Scientist: The target is a plasmid stabilization protein from Campylobacterales: MKIEIEYLKKPHKFFAKNSHILTKAQSNQLIIKAIKKILLIEDINVDVKNLKGNLKDYYRVRQGKVRILFEFQNNTIIIKAIVNDIDFRGDVYK

The starting binder is a nanobody, numbered sequentially along its chain: QVQLVESGGGLVQAGGSLRLSCVVSGSVSNPISMGWYRQAPGKQRELVAAIIGQFLTIYVDSVKGRFTISKDNAKKTVYLQMNSLKPEDTADYFCNLLMTLNGKNSVWGQGTQVTVSS

Predicted complex (target, then binder):
């Protein structure tokens, strides 16, 4: 099973500043776990949600206080944003 | 209330083709995923192909290049086009629809048997 993952500008900025919190490799593993849970491949303990309202086409996976926002486009998983709750108090998905 | 009905299975010679259909009845808005799974006698059920959201298609390696999953939202139908069939593709094929991640709210069809003879 091959999964294509693309990181947009905000996640690249996050890694440049915060790789001690979450590396790109760790982010990839969280996304793969989320996909395996969605596909009923394994009973995996991963915190993944489909968002609601104006973000209804977006998904969020969380590990600790870090949240990864992603969507599915053109046969690719697009990582839109990565945020740390400690560093932000507003609506991070705007 | 949501039901899935598979069709299109049957007996086919190796190298042949079949098209499976999965018709969704009932009220469903924006399922998280729709997929085909298969189970051969004495084996665990395995993923064959899935659509996550509207555009992301996932195939297991053993069928990649031979099988194509697609959907027709107007007909509420998911298809599996199976080409270049091999005896090892012999299995009961099930459609699944995942509606929510929390509570694992998914629906299975009854299955349609595919038998590939050499």
């Amino acid at each position: 099973m091959k999964i294509e993952i693309e990181y947009l500008k905000k996640p690249h900025k996050f890694f440049a500043k915060n790789s001690h919190i979450l590396t790109k490799a760790q982010s990839n593993q969280l996304i793969i776990k989320a996909i395996k849970k969605i596909l009923l491949i394994e009973d995996i303990n991963v915190d993944v949600k489909n968002l609601k309202g104006n973000l209804k086409d977006y998904y969020r996976v969380r590990q600790g206080k870090v949240r990864i926002l992603f969507e599915f486009q053109n046969n690719t998983i697009i990582i839109k944003a990565i945020v740390n709750d400690i560093d932000f108090r507003g609506d991070v998905y705007k | 209330q949501v039901q899935l009905v598979e069709s299109g299975g049957g007996l086919v010679q190796a190298g042949g083709s079949l098209r499976l259909s999965c018709v969704v009845s009932g009220s469903v808005s924006n399922p998280i995923s729709m997929g085909w799974y298969r189970q051969a006698p004495g084996k665990q059920r395995e993923l064959v192909a899935a659509i996550i959201g509207q555009f992301l298609t996932i195939y297991v390696d053993s069928v990649k290049g031979r099988f194509t999953i697609s959907k027709d939202n107007a007909k509420k139908t998911v298809y599996l086009q199976m080409n270049s069939l091999k005896p090892e593709d012999t299995a009961d094929y099930f459609c699944n629809l995942l509606m929510t991640l929390n509570g694992k709210n998914s629906v299975w069809g009854q299955g349609t048997q595919v038998t590939v003879s050499s």

Where do they meet?

Colleague: At a site spanning the target's helical Ile35, Ile38 and Leu39, strand residues including Val48, Tyr59 and Phe72, and nearby loops. The binder's CDR2 lies against Phe72 and the Asn75 loop, while CDR3 reaches Ile38, Val48 and Lys49. Every complex here is a model, and every binding outcome a prediction drawn from it. Each step is compared with the best design so far, the reference.

Scientist: The first mutations are Leu56→His in the binder's CDR2 and Leu101→Asp in CDR3. What happens?

Colleague: The predicted effect is strongly negative. Leu56 touches target Phe72, Asn75 and Ile77, and Leu101 touches Ile38, Val48 and Lys49. The variant cannot be placed reliably. Polar groups may suit these largely greasy patches poorly, though either mutation could be responsible.

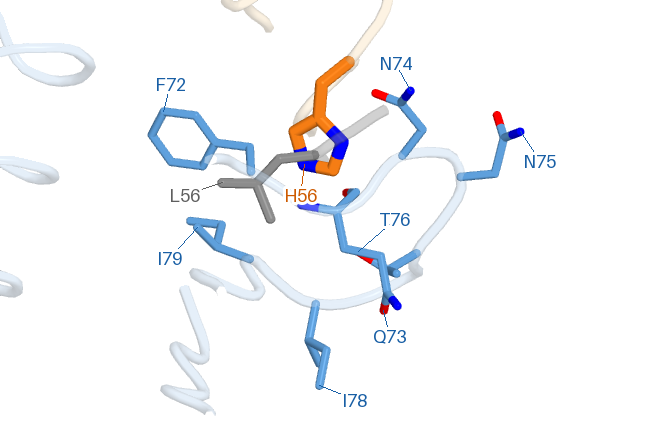
Leu56→His near target Phe72 and Asn75, with the old side chain gray, the new one orange and target residues blue. These views use one predicted model apiece and draw its polar contacts as dashes; the text counts only contacts that most of the models share.

Scientist: What about Asn30→His in CDR1 with Leu56→Trp?

Colleague: The predicted effect is strongly positive, and this becomes the reference. Trp56 keeps leucine's partners, adds target Asn74 and Thr76, and hydrogen-bonds to the Thr76 backbone, although binder Thr57 loses its bonds to Asn75. Position 30 makes no lasting contact either way, so the broad indole ring is the likelier cause, though it is not tested alone.

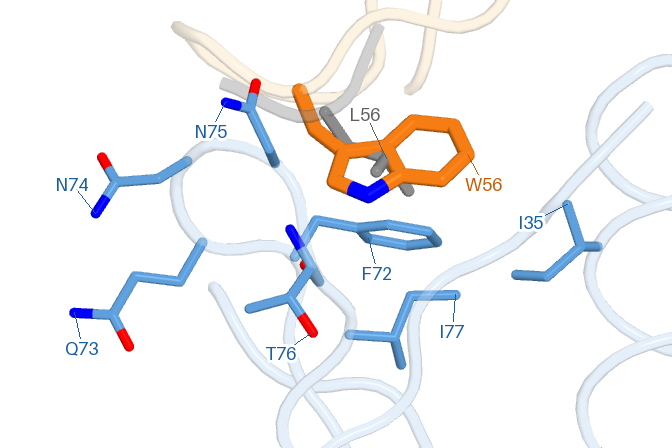
Leu56→Trp beside target Phe72, Asn74, Thr76 and Ile77.

Scientist: Next come Ser33→Lys in CDR1, Trp56→Phe and Leu101→Val.

Colleague: Their predicted effect is negative, so the reference stands. Ser33 only grazes target Ile38, whereas Lys33 hydrogen-bonds to target Asn50, Tyr59 and the Lys56 backbone. But the binder shifts, Phe56 lacks the indole's hydrogen bond, and Val101 leaves the Ile38 patch for target Lys52. The new polar bonds apparently do not compensate.

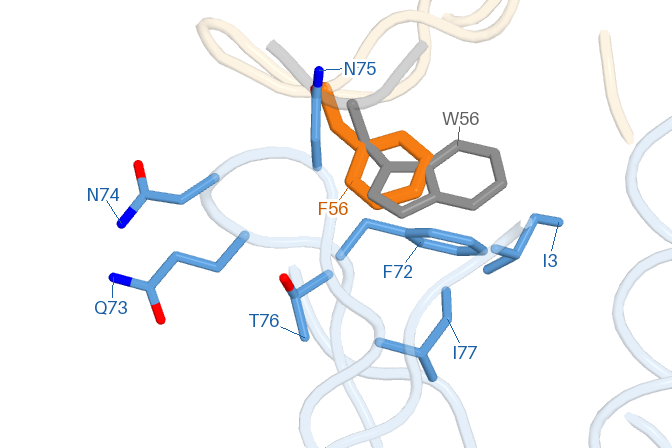
Trp56→Phe beside target Phe72, Gln73 and Thr76.

Scientist: And Ile58→Val in CDR2, with Leu98→Arg and Leu101→Val in CDR3?

Colleague: The predicted effect is neutral, and none is kept. Val58 retains target Met1 but loses Ile3 and Leu39. Arg98 trades packing against Ile38 for hydrogen bonds to the Lys37 and Ile38 backbone, and touches Leu40. Val101 gives up Lys49 but adds Lys37, Asn50 and Tyr59. Gains and losses may cancel.

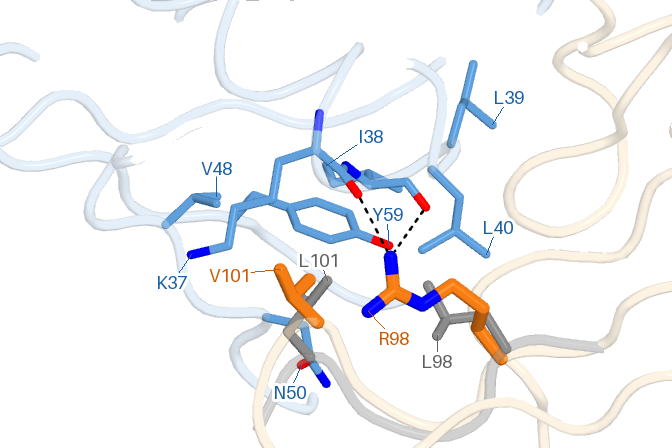
Leu101→Val and Leu98→Arg around target Lys37, Ile38 and Val48.

Scientist: How does Ile52→Tyr in CDR2 fare with Leu98→Ile?

Colleague: The pair has a strongly negative predicted effect. Ile52 nestles among target Ile38, Leu39 and Phe72, and Leu98 also rests on Ile38. No dependable complex emerges afterwards. Tyrosine may be too bulky for that space, but the altered branching at 98 could also matter.

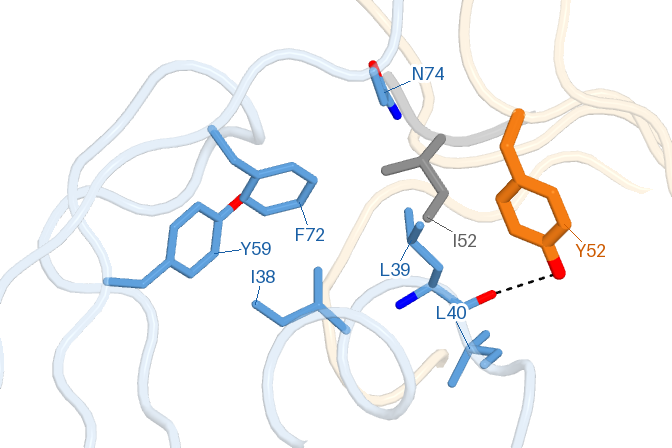
Ile52→Tyr near target Ile38, Leu39 and Phe72.

Scientist: Suppose we take Ser33→Arg and Ile58→Leu.

Colleague: Strongly negative, by the prediction. The reference has a small serine at the edge of target Ile38, and Ile58 against Met1, Ile3 and Leu39. The variant's position is uncertain, so contacts cannot explain the drop. Arginine is the more drastic substitution and might crowd the interface.

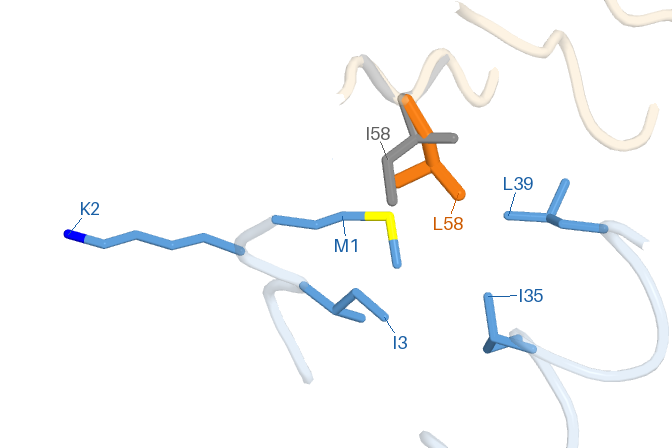
Ile58→Leu near target Met1, Ile3 and Leu39, with the variant laid onto the earlier design's pose.

Scientist: What follows from Ile32→Trp in CDR1 and Trp56→Phe?

Colleague: A negative predicted effect. Ile32 leans on target Tyr59, but Trp32 finds no stable partner. Phe56 stays on Phe72 while losing Ile77 and the bond to Thr76. The binder also moves, taking its Leu47 and Ile52 off target Leu39. A large ring evidently needs a surface to lie on.

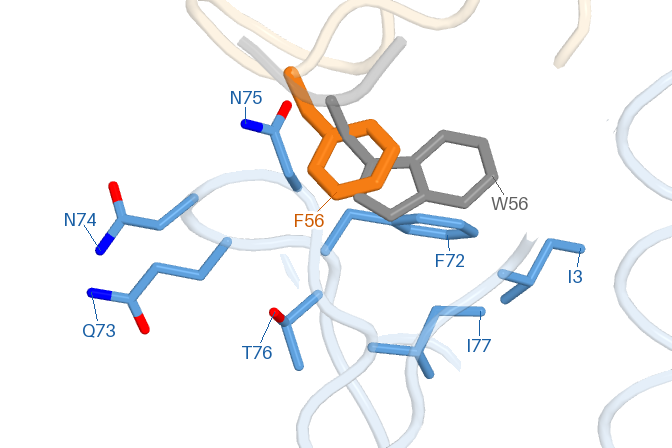
Trp56→Phe near target Phe72, Thr76 and Ile77.

Scientist: Then Ile32→Leu, Thr57→His in CDR2, and Leu98→Phe?

Colleague: Here the predicted effect is strongly negative. Phe98 spreads from target Ile38 onto Leu39 and Leu40, but Leu32 loses Tyr59, and His57 holds nothing where threonine brushed Asn74. The binder is displaced, and its Asp61 no longer bonds to the target's Met1 backbone. Extra packing in one spot may come at the expense of the overall fit.

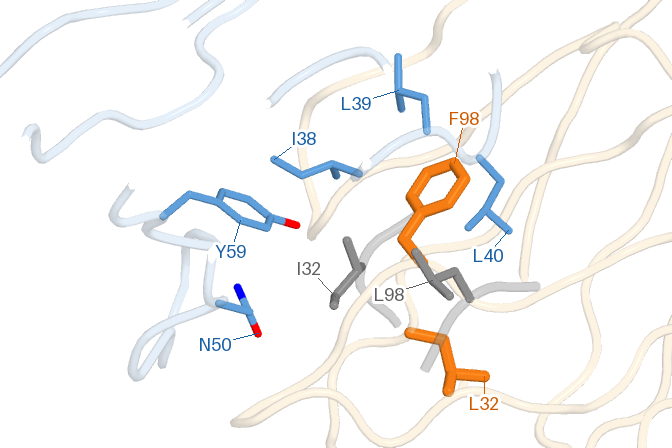
Leu98→Phe and Ile32→Leu near target Ile38, Leu39, Leu40 and Tyr59.

Scientist: What does Ile52→Val do alongside Leu101→Asp?

Colleague: The prediction is strongly negative, with no trustworthy binding arrangement. Both original side chains press on target Ile38. Valine preserves the hydrophobic character at 52, whereas aspartate brings a charge to the Ile38 and Val48 patch. Shedding water from a carboxylate is costly, so Asp101, also present in the first step, is the likelier culprit.

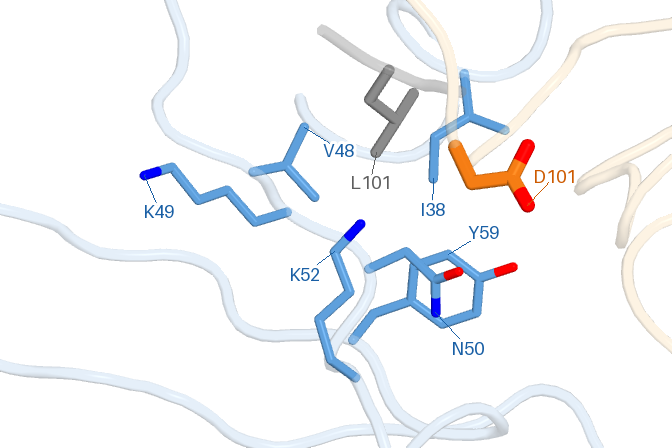
Leu101→Asp near target Ile38, Val48 and Lys49, with the variant laid onto the earlier design's pose.

Scientist: Now consider Phe55→Val in CDR2 and Leu101→Ile.

Colleague: The predicted effect is positive, and both enter the reference. Ile101 keeps target Ile38, Val48 and Lys49 and adds Lys37 and Tyr59, suggesting its branched shape fits well. Position 55 touches the target only lightly before and after. Binder Asn102 gains hydrogen bonds to Lys37 and the Val48 backbone, while Trp56 gains Ile35 but loses its Thr76 bond. Neither mutation can take sole credit.

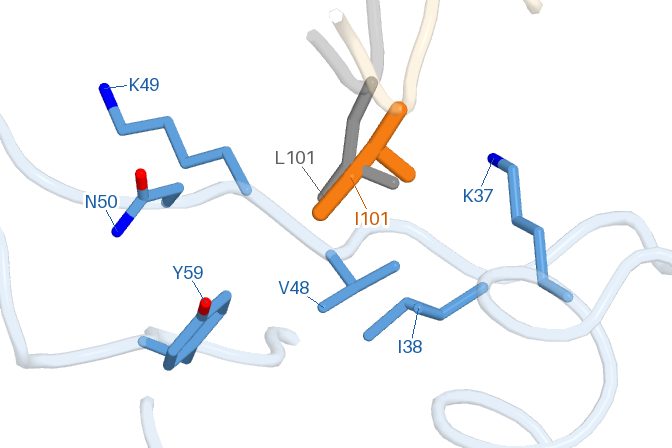
Leu101→Ile among target Lys37, Ile38, Val48, Lys49 and Tyr59.

Scientist: And Ile52→Gly together with Ile101→Glu?

Colleague: They have a strongly negative predicted effect. Both isoleucines pack around target Ile38, and neither replacement keeps a stable contact. The binder slides, and its framework Tyr37 and Leu47 let go of Leu39. Removing one hydrophobic side chain and charging the other probably strips away the interface's core.

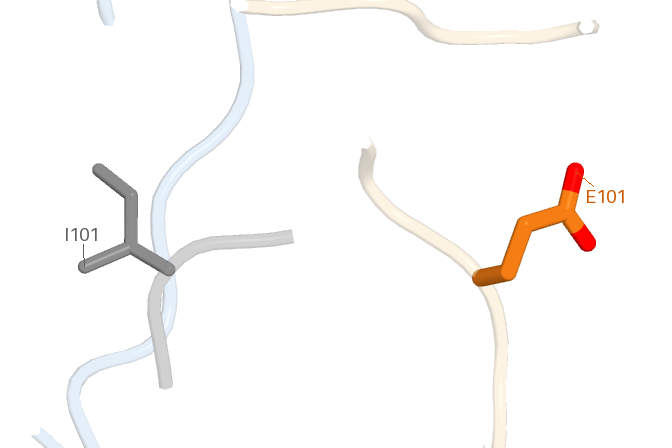
Ile101→Glu, with the old binder laid onto the new pose and no target residue close enough to draw.

Scientist: What comes of combining Ser33→Lys, Trp56→Phe and Ile58→Val?

Colleague: The predicted effect comes out strongly negative. Lys33 again bonds to target Asn50 and the Lys56 backbone, but Phe56 cannot reach Ile35, Val58 loses Ile3, and binder Asn102 loses its hydrogen bonds. Thinner packing may contribute, although these modest changes do not fully explain so large a drop.

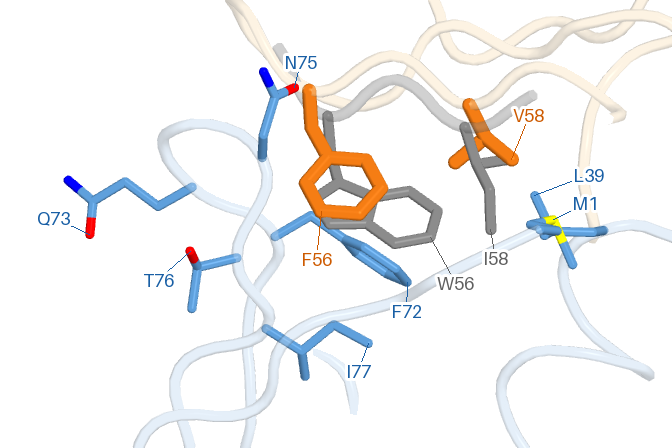
Trp56→Phe and Ile58→Val near target Met1, Leu39, Phe72 and Ile77.

Scientist: How about Ala50→Val and Thr57→Gln, both in CDR2?

Colleague: For these, the predicted effect is strongly negative. In this reference, Ala50 skims target Leu39 and Thr57 hydrogen-bonds to Asn75. Neither replacement engages the target. Binder Ile52 also loses Ile38, and Trp56 loses Ile35 and Thr76, so the larger residues may disturb how CDR2 sits.

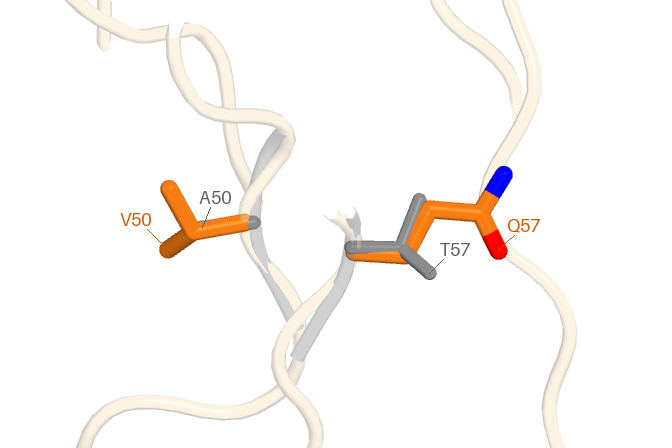
Thr57→Gln and Ala50→Val, with the old binder laid onto the new pose and no target residue near enough to show.

Scientist: Take Ser33→Met, Ile52→Tyr and, in CDR3, Asn102→Trp.

Colleague: That gives a strongly negative predicted effect and no reliable placement. All three add bulk: beside target Ile38, in the space by Leu39 and Phe72, and where asparagine bonds to Lys37 and Val48. Crowding is plausible, especially as Tyr52 has now appeared twice with this result.

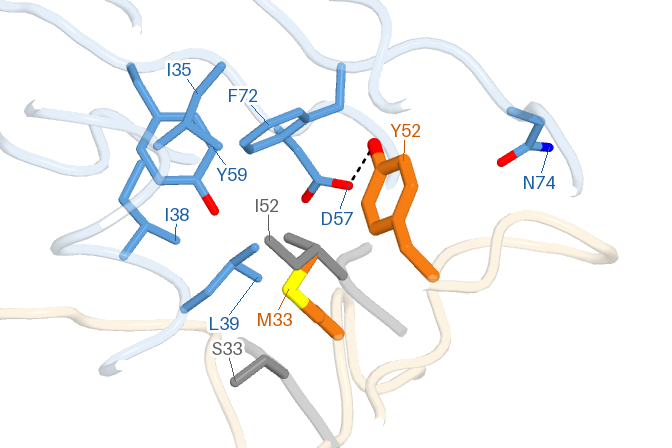
Ile52→Tyr and Ser33→Met near target Ile38, Leu39, Tyr59 and Phe72.

Scientist: What about Ile58→Arg, with Asn96→Pro and Leu98→Glu in CDR3?

Colleague: The predicted effect is strongly negative, and the complex is too uncertain to read. Charges replace side chains resting on target Met1, Ile3 and Ile38. Proline, replacing an asparagine at the fringe of Leu40, could also distort the base of CDR3. Any of these might be responsible.

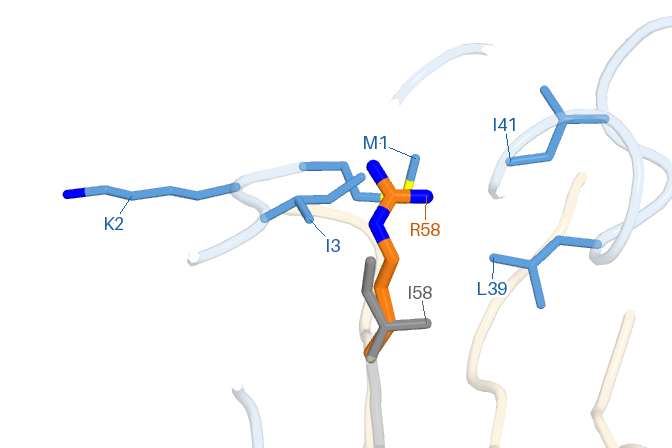
Ile58→Arg near target Met1, Ile3 and Leu39, with the variant laid onto the earlier design's pose.

Scientist: And Ser33→Ala, Trp56→Phe and Ile101→Val?

Colleague: A negative effect is predicted. Ala33 remains peripheral, Phe56 loses target Ile35, and Val101 swaps Lys37 for Asn50. Binder Ile52 and Leu98 both come off Ile38. The smaller side chains seem to cover the helix less well, though their contributions cannot be separated.

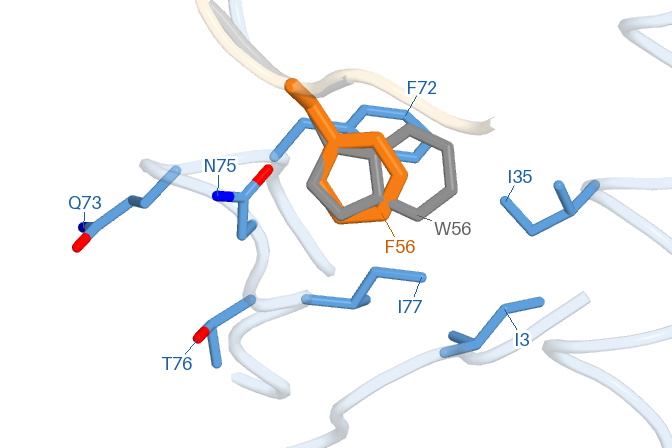
Trp56→Phe near target Ile35, Phe72 and Ile77.

Scientist: What happens with Ile52→Val and Gly53→Ser in CDR2, plus Asn102→Asp?

Colleague: The predicted effect is positive, making this the reference. Val52 keeps target Ile38 and Phe72 but releases Leu39. Where glycine hardly reached Tyr59, Ser53 hydrogen-bonds to it and packs against both it and Phe72. Asp102 loses asparagine's bonds and lies against Lys49, close to the like-charged Asp47. Serine's new contacts may explain the gain, but nothing isolates them. Valine's acceptance here also strengthens the earlier suspicion of Asp101.

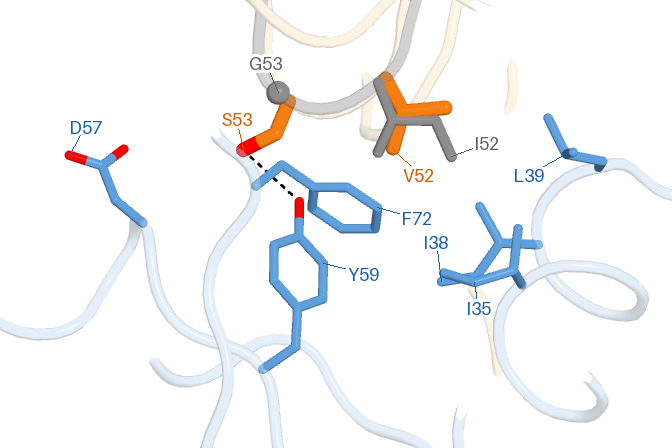
Ile52→Val and Gly53→Ser near target Ile38, Tyr59 and Phe72.

Scientist: And Val55→Ser, Trp56→Leu and Ile101→Leu?

Colleague: Their predicted effect is strongly negative, so they are dropped. Ser55 stays on target Phe72 and adds hydrogen bonds to the backbone from Gln73 to Asn75. However, Leu56 gives up Ile35 and Thr76, and Leu101 gives up Lys37 and Tyr59. The lost packing appears to outweigh the polar gains.

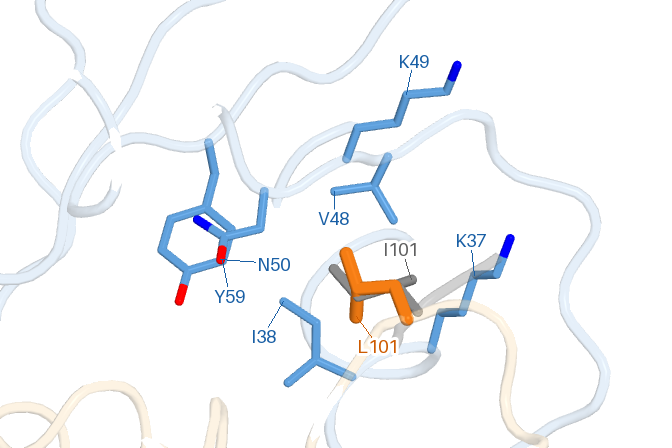
Ile101→Leu among target Lys37, Ile38, Val48 and Tyr59.

Scientist: Which design is best overall?

Colleague: The one carrying Asn30→His, Ile52→Val, Gly53→Ser, Phe55→Val, Leu56→Trp, Leu101→Ile and Asn102→Asp. It is predicted to bind far better than the start, with a confidently modeled interface.

Its sequence is: QVQLVESGGGLVQAGGSLRLSCVVSGSVSHPISMGWYRQAPGKQRELVAAIVSQVWTIYVDSVKGRFTISKDNAKKTVYLQMNSLKPEDTADYFCNLLMTIDGKNSVWGQGTQVTVSS

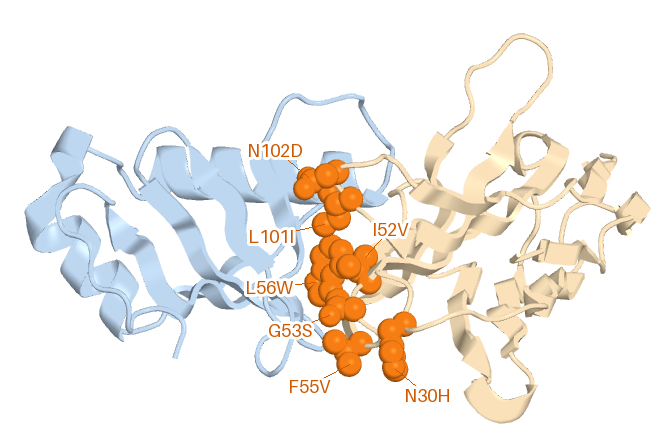
The whole final complex, with the target pale blue, the binder pale orange and side chains that differ from the start as orange spheres.

Scientist: So what does this target want from a binder?

Colleague: The predictions favor well-fitted hydrophobic packing. That means tryptophan at binder position 56, spanning target Ile35, Phe72 and Ile77, and isoleucine at 101, covering Ile38, Val48 and Tyr59. Between them, they favor valine or isoleucine at 52 and a small hydrogen-bonding serine at 53 facing Tyr59.

Around that core, the best design keeps Ile58 on target Met1 and Leu39, Leu98 on Ile38, and framework Tyr37, Leu47 and Trp108 along Leu39 and Leu40. Binder Asp61 bonds to the Met1 backbone, and Lys104 forms a salt bridge with target Asp43.

The predictions disfavor acidic residues at 101, tyrosine or glycine at 52, smaller side chains at 56, long ones at 33, and hydrogen bonds gained at the cost of core packing. Because the mutations always come in groups, these preferences are inferences, firmest where a pattern recurs.